Researcher: The target is a DUF2513 domain-containing protein from Sphingomonadales.

Target sequence: MKRDMDLVRAILLKIEGHPTPTVEGYLEVDGYEQGPIHHHIDLLKQAGFVDAFCAMDANTEYGFLFQDVSLTWQGHEFLGTVRDPEIWQKTKAGAAKVGAWSVSIVAELAKGFVLQKMTTLGLPVGA

Starting minibinder: MSEEERKKIRKRIADEEAEELEKLYKEFKKLYKEAKKKGGEAARKVRENYKIERQSISDFYDFLNSLV

Co-folded model of the target and the binder:
């Protein structure tokens, strides 16, 4: 199953937009089927950006089936770097140049582009 | 940082946000026009996505302003 950067971002935005911190049941994302959604929740969980309850142990054949997703602290930070569509486009272009991407690589690229924009605007960047 | 420097930074942030919102709105108009040809549900989805992206831009620049 192909990794989809835009689905990663859409999942984060959907969880954040939910009225409660935890999305009860299965997460729905417009334009995506449940299989891809669960696969990307698994990737985000492995990277430490989301928490979720695994309702089925099928990771060898069908991937994980996840319920009750929420953002971790690190997930909120990652979402903060990809809110801006311009930064997101640059991040995707950068990941394409690397040839292969993981959620962690995407997060590091996005952070770099945020810092670059802050510098251009005259904001302090620091430790 | 002086008050004059903060004022200049806030203006650059506001100008950048305005440019991004204008680009988003122009792209939304093009997508919405095409989506209407496909039906009301497609158009509704394009409008909902525009609202999400507009809010994401606003939140990002609010964060940048909080650093000034």
């Amino acid at each position: 199953m192909k990794r989809d950067m835009d689905l990663v971002r859409a999942i984060l935005l959907k969880i954040e937009g939910h009225p409660t911190p935890t999305v009860e049941g299965y997460l729905e994302v417009d334009g995506y089927e449940q299989g891809p959604i669960h696969h990307h929740i698994d990737l985000l969980k492995q990277a430490g950006f989301v928490d979720a309850f695994c309702a089925m142990d099928a990771n060898t054949e069908y991937g994980f089936l996840f319920q009750d997703v929420s953002l971790t602290w690190q997930g909120h930070e990652f979402l903060g770097t990809v809110r801006d569509p311009e930064i997101w486009q640059k991040t995707k272009a950068g990941a394409a140049k690397v040839g292969a991407w993981s959620v962690s690589i995407v997060a590091e690229l996005a952070k770099g582009f945020v810092l670059q924009k802050m510098t251009t605007l005259g904001l302090p960047v620091g430790a | 940082m002086s008050e004059e420097e903060r004022k200049k930074i806030r203006k650059r942030i506001a100008d950048e946000e305005a440019e991004e919102l204008e680009k988003l709105y122009k792209e939304f108009k093009k997508l919405y026009k095409e989506a209407k040809k496909k039906g009301g549900e497609a158009a509704r989805k394009v409008r909902e996505n525009y609202k999400i992206e507009r809010q994401s831009i606003s939140d990002f620049y609010d964060f940048l302003n909080s650093l000034v």

Modeller: All structures and binding effects here are computed rather than measured, so they may be mistaken.

Researcher: What does p.Glu48Asn do in the binder's second helix?

Modeller: Predicted affinity is essentially unchanged. Neither glutamate nor asparagine keeps a steady contact with the target, which probably explains the indifference. The starting design remains the current lead.

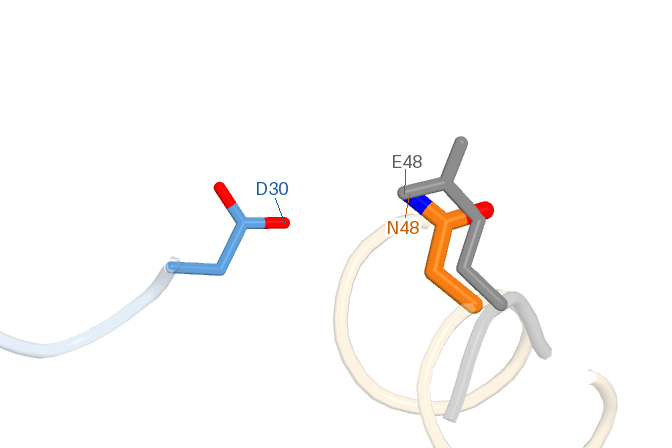
Close-up of p.Glu48Asn with target Asp30, showing the old side chain in gray, the new one in orange and the target in blue. In every panel, a dashed line is a polar contact in that particular model; the text follows the consensus of the predictions, so the two can differ.

Researcher: And p.Glu16Leu, in the first helix?

Modeller: Predicted affinity decreases sharply. Binder Glu16 forms a salt bridge with target Lys117, although it also lies near the target's negative Glu86. The leucine candidate cannot be placed reliably, so I can only infer that these charged neighbours favor a polar side chain.

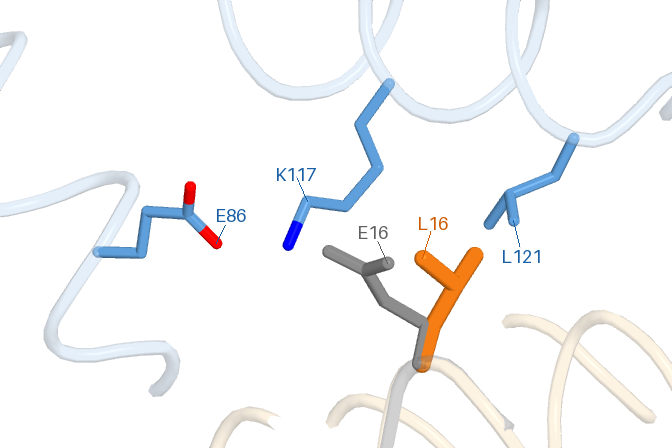
Mutation p.Glu16Leu, overlaid on the earlier pose, with target Glu86, Lys117 and Leu121.

Researcher: What about p.Glu16Gln/p.Leu64Phe, one in each helix?

Modeller: Predicted affinity increases, making this the current lead. Gln16 gives up the salt bridge but replaces the like-charge encounter with a hydrogen bond to target Glu86. Where Leu64 rests against target Leu123, the larger Phe64 also reaches Val114, Lys117, Met118 and Leu121. Reduced repulsion or fuller hydrophobic coverage could help, but this candidate cannot separate them.

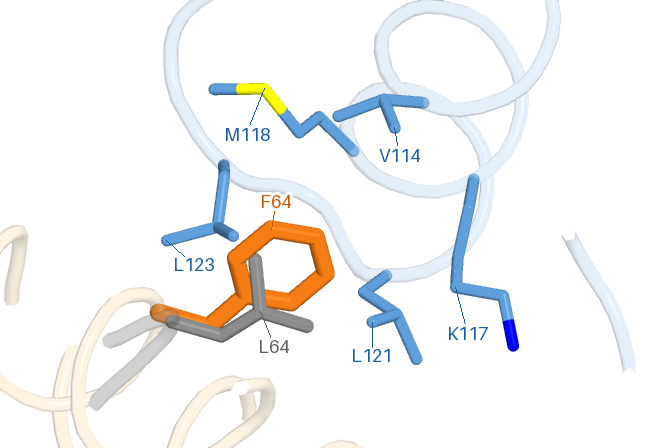
Mutation p.Leu64Phe with target Val114, Lys117, Met118, Leu121 and Leu123.

Researcher: Building on that, how does p.Phe60Arg fare?

Modeller: There is a large decrease in predicted affinity. From the second helix, Phe60 nestles among target Arg83, Asp84, Ile87, Val114 and Lys117. Arginine yields no dependable arrangement, plausibly because a flexible, charged chain suits this partly hydrophobic site poorly.

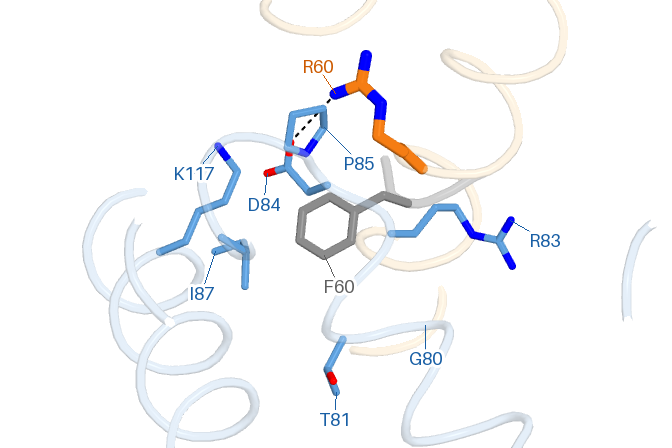
Mutation p.Phe60Arg with target Arg83, Asp84, Ile87, Lys117 and their neighbours.

Researcher: What happens with p.Glu20Lys in the first helix?

Modeller: Predicted affinity decreases greatly. Binder Glu20 sits near the target's acidic Asp84 and Glu86, but pairs with its Lys117. Reversing the charge may turn that attraction into repulsion, though the resulting complex is too uncertain to confirm this.

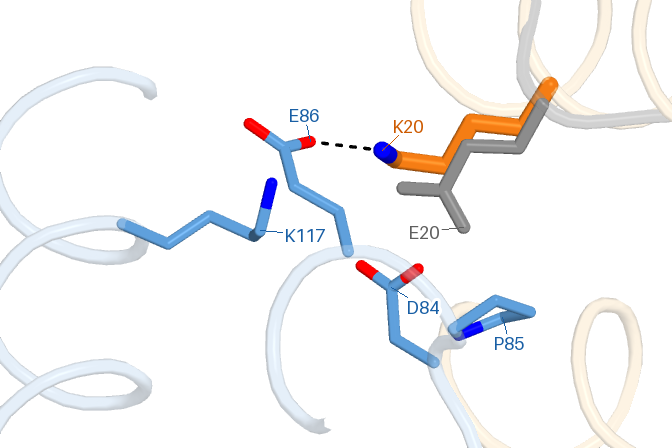
Mutation p.Glu20Lys with target Asp84, Pro85, Glu86 and Lys117.

Researcher: And p.Ser56Asn in the second helix?

Modeller: Predicted affinity increases, and this candidate becomes the current lead. Serine lies against target Arg83; asparagine keeps that contact and adds a hydrogen bond to it. The longer reach of the amide probably helps.

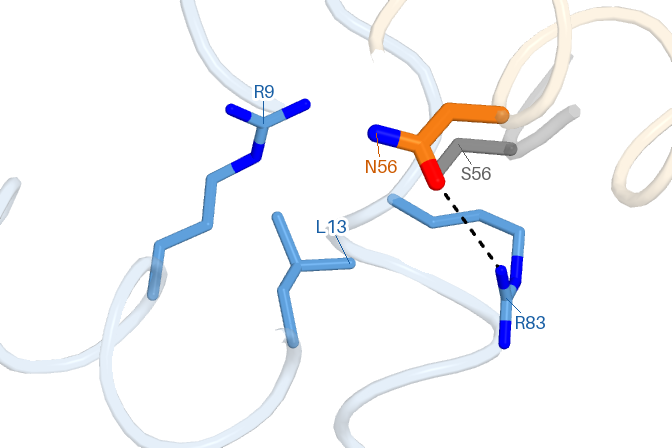
Mutation p.Ser56Asn with target Arg9, Leu13 and Arg83.

Researcher: What does p.Asn56Asp do there?

Modeller: It decreases predicted affinity steeply. Aspartate resembles asparagine in size and might seem a natural partner for target Arg83, yet the binder's placement becomes uncertain. The neutral amide may matter, but the contacts do not explain why.

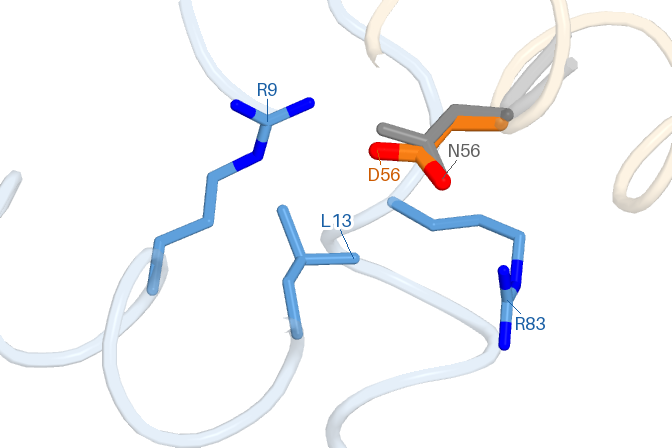
Mutation p.Asn56Asp, overlaid on the earlier pose, with target Arg9, Leu13 and Arg83.

Researcher: How about p.Asn56Phe?

Modeller: Predicted affinity decreases by a wide margin, and no trustworthy complex emerges. Phenylalanine cannot reproduce asparagine's hydrogen bond to target Arg83, and its ring may be too bulky here.

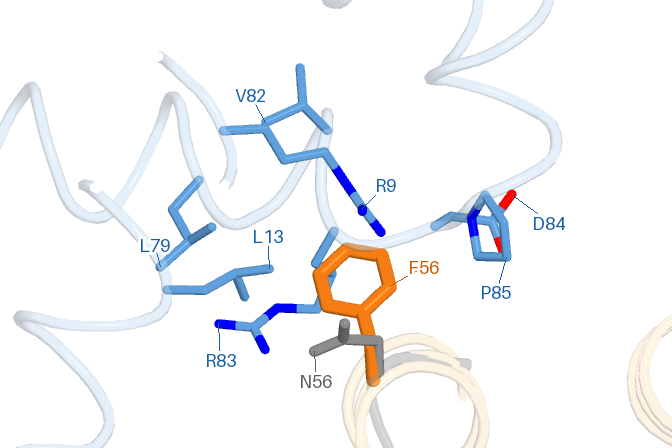
Mutation p.Asn56Phe, overlaid on the earlier pose, with target Arg9, Leu13, Arg83 and their neighbours.

Researcher: One helical turn along, what comes of p.Asp59Glu?

Modeller: Predicted affinity holds about level, so the current lead stays. Both acids lie against target Arg83 and form a salt bridge with it. The longer glutamate also approaches the target's own Glu16, and binder Asn56 loses its hydrogen bond, apparently at little net cost.

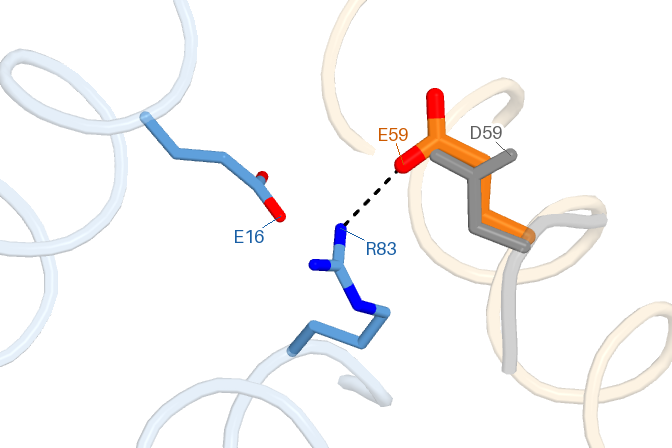
Mutation p.Asp59Glu with target Glu16 and Arg83.

Researcher: What is the effect of p.Phe60His?

Modeller: A large decrease in predicted affinity. Histidine retains contact with target Arg83 and Asp84 but loses Ile87, Val114 and Lys117. Elsewhere, binder Ile13 gains contact with target Leu121, while binder Tyr61 loses its packing against target Lys117. The smaller, more polar ring seems unable to fill phenylalanine's site.

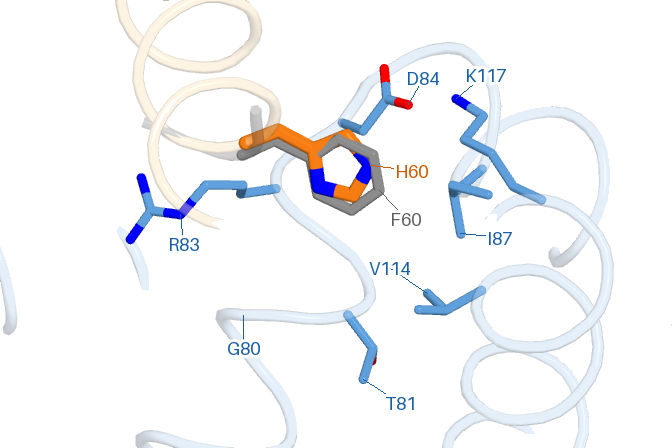
Mutation p.Phe60His with target residues including Arg83, Asp84, Ile87, Val114 and Lys117.

Researcher: And p.Ile57Arg, also in the second helix?

Modeller: Predicted affinity decreases. Arginine preserves isoleucine's contact with target Pro85 and adds a salt bridge to Asp84. However, binder Asn56 loses its hydrogen bond, and binder Glu20 and Tyr61 stop resting against target Glu86 and Lys117, respectively. Those losses may outweigh the new charge pair.

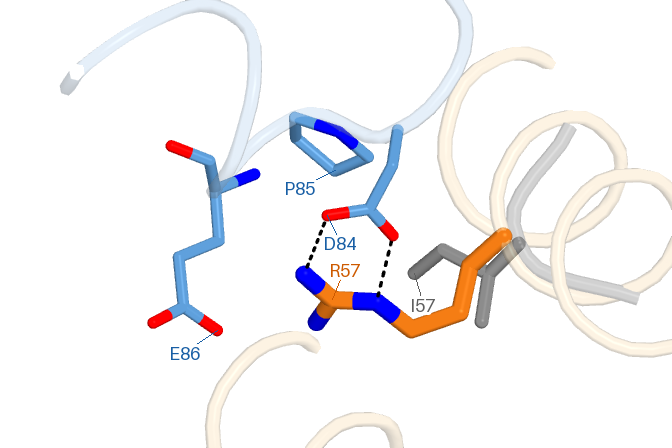
Mutation p.Ile57Arg with target Asp84, Pro85 and Glu86.

Researcher: Near that helix's end, what does p.Leu67Ala do?

Modeller: Predicted affinity decreases sharply, with no reliable placement for the candidate. Leu67 only grazes target Met118 and Leu123, so its contacts hardly explain such a loss. Perhaps its bulk shelters the edge of the hydrophobic patch.

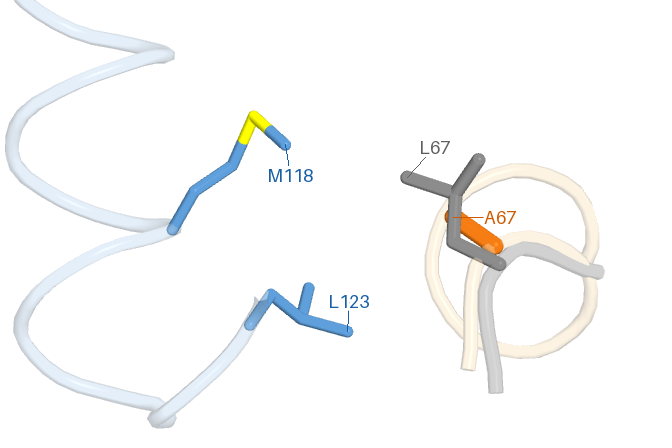
Mutation p.Leu67Ala, overlaid on the earlier pose, with target Met118 and Leu123.

Researcher: How does p.Asn56Lys compare with the current lead?

Modeller: It greatly decreases predicted affinity and leaves the binding geometry unresolved. Lysine replaces the amide that bonds to target Arg83 with a long, positive side chain, which that arginine may repel.

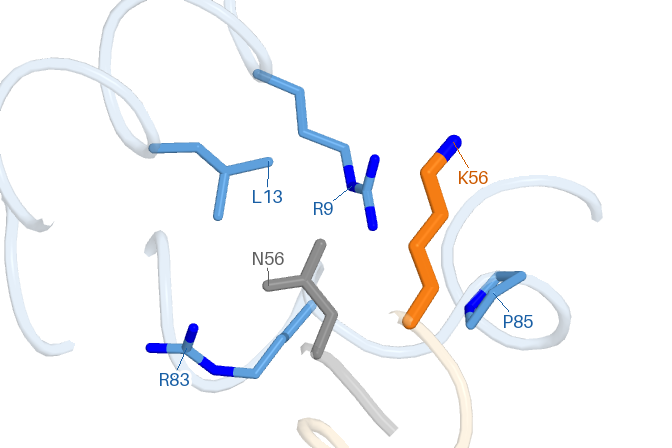
Mutation p.Asn56Lys with target Arg9, Leu13, Arg83 and Pro85.

Researcher: Back in the first helix, what about p.Gln16Asp?

Modeller: Predicted affinity increases, and this becomes the current lead. In the preceding lead, Gln16 only brushes target Glu86, Lys117 and Leu121. Aspartate forms a salt bridge with Lys117 and settles against Leu121. Binder Glu20 trades its own bridge to Lys117 for a hydrogen bond to the backbone of target Glu86, and binder Lys23 gains a salt bridge with Glu86, though binder Tyr61 loses its packing against Lys117. The short acid seems to allow a better arrangement of the surrounding charges.

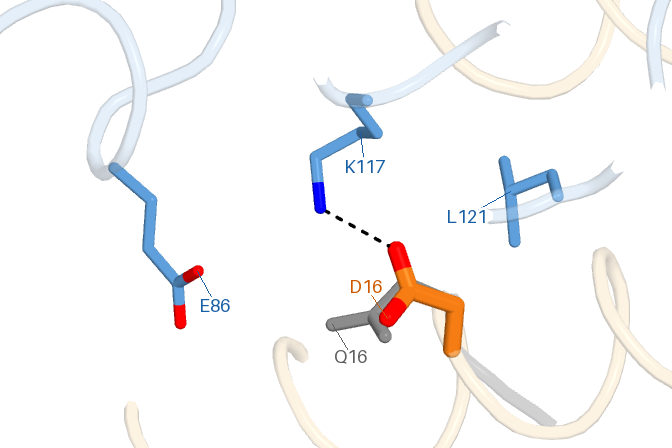
Mutation p.Gln16Asp with target Glu86, Lys117 and Leu121.

Researcher: What follows from p.Leu67Asn?

Modeller: Predicted affinity decreases steeply. Asparagine keeps a faint contact with target Leu123 and loses leucine's light touch on Met118. That small difference explains little, but together with alanine it suggests a need for both size and hydrophobicity.

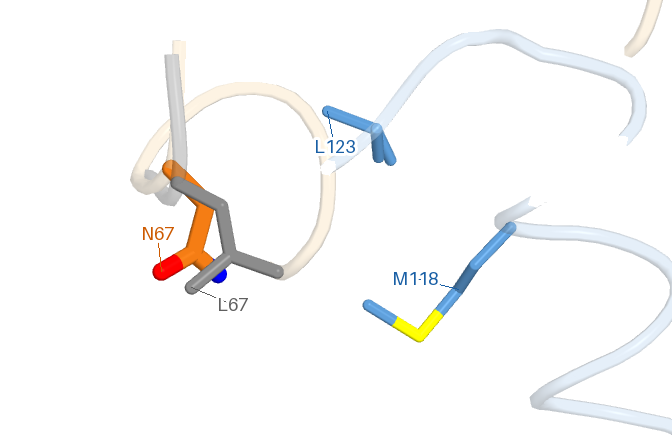
Mutation p.Leu67Asn with target Met118 and Leu123.

Researcher: And p.Glu53Lys in the second helix?

Modeller: This decreases predicted affinity. Glutamate's salt bridge to target Arg9 disappears, and lysine merely skims target Pro85. Binder Glu20 also loses its hydrogen bond to the target backbone. An acid is probably the better match opposite Arg9.

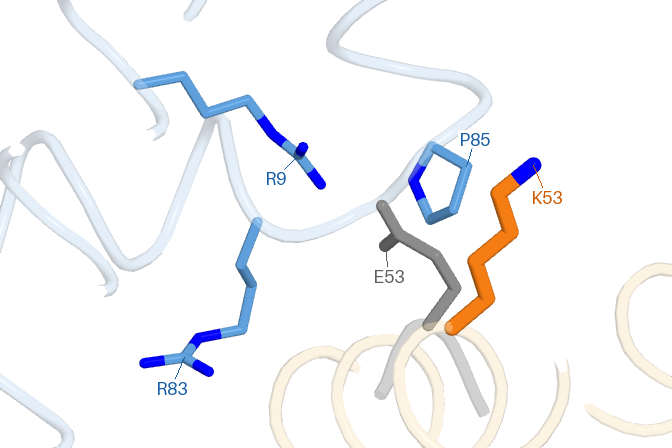
Mutation p.Glu53Lys with target Arg9, Arg83 and Pro85.

Researcher: What does p.Phe60Leu give?

Modeller: A large decrease in predicted affinity. Of phenylalanine's target partners, leucine keeps only Asp84. Binder Ile9 also loses target Gly122, and binder Glu20 loses its bond to the target backbone. Alongside arginine and histidine, this suggests the site needs a broad, nonpolar ring, with hydrophobicity alone being insufficient.

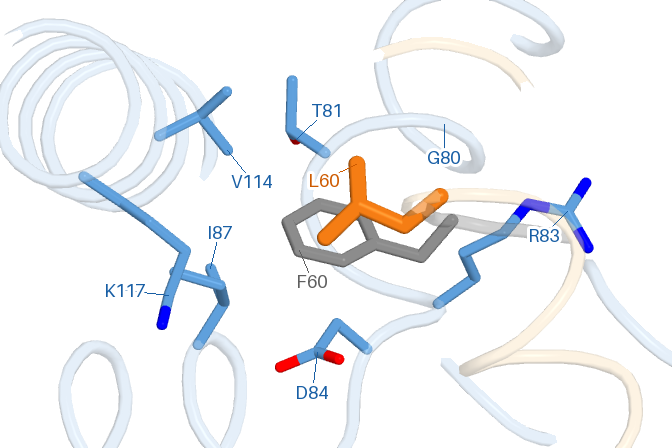
Mutation p.Phe60Leu with target residues including Arg83, Asp84, Ile87, Val114 and Lys117.

Researcher: How about p.Arg12Tyr/p.Asp16Glu, both in the first helix?

Modeller: Predicted affinity decreases greatly, so the current lead stands. Binder Arg12 lies against target Leu121 and hydrogen-bonds to its backbone, while Asp16 touches the same leucine and pairs with target Lys117. Tyrosine might lose the hydrogen bond, and the longer acid might upset the charge network. With the geometry uncertain, neither mutation can be blamed individually.

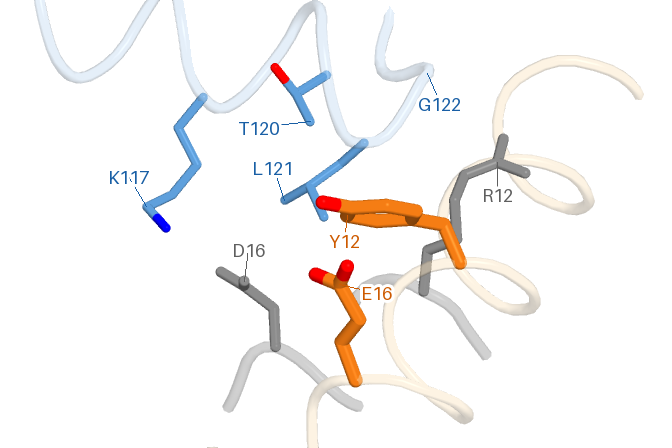
Mutations p.Arg12Tyr/p.Asp16Glu, overlaid on the earlier pose, with target Lys117, Thr120, Leu121 and Gly122.

Researcher: Which candidate is best overall?

Modeller: The one carrying p.Glu16Asp/p.Ser56Asn/p.Leu64Phe relative to the start. Its predicted affinity is far higher than the starting design's, and its interface is modelled with confidence.

Final sequence: MSEEERKKIRKRIADDEAEELEKLYKEFKKLYKEAKKKGGEAARKVRENYKIERQNISDFYDFFNSLV

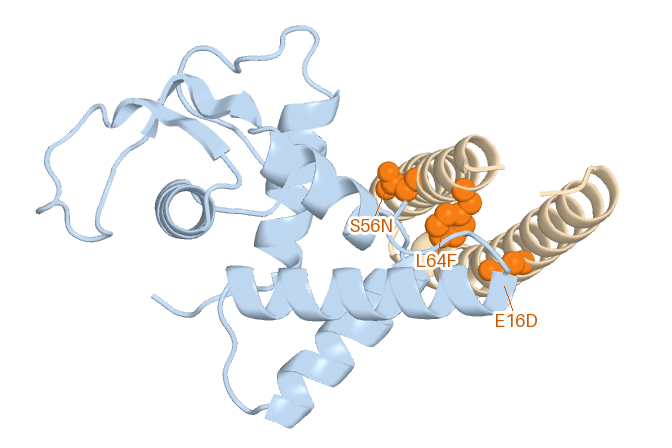
The whole final complex, with the target in pale blue, the binder in pale orange and side chains that differ from the start as orange spheres.

Researcher: So what does this target want from a binder?

Modeller: The predictions favor an aromatic core, with binder Phe60 reaching target Ile87, Val114 and Lys117, and binder Phe64 covering the patch from Val114 to Leu123, although Phe64's contribution is never isolated. Binder Ile9, Arg12 and Ile13 hold the target's Leu121 to Leu123 stretch, and leucine is preferred at binder position 67 despite its light contact.

Around that core, they favor closely matched polar groups on the binder: a short acid at 16 for target Lys117, Glu20 and Lys23 for target Glu86, and an acid at 53 for target Arg9. Target Arg83 is best served by asparagine at 56, with either acid at 59.

They disfavor smaller or charged replacements for Phe60, charge or bulk at 56, leucine at 16, small or polar residues at 67, and positive side chains at 20, 53 or 57, even where one adds a salt bridge.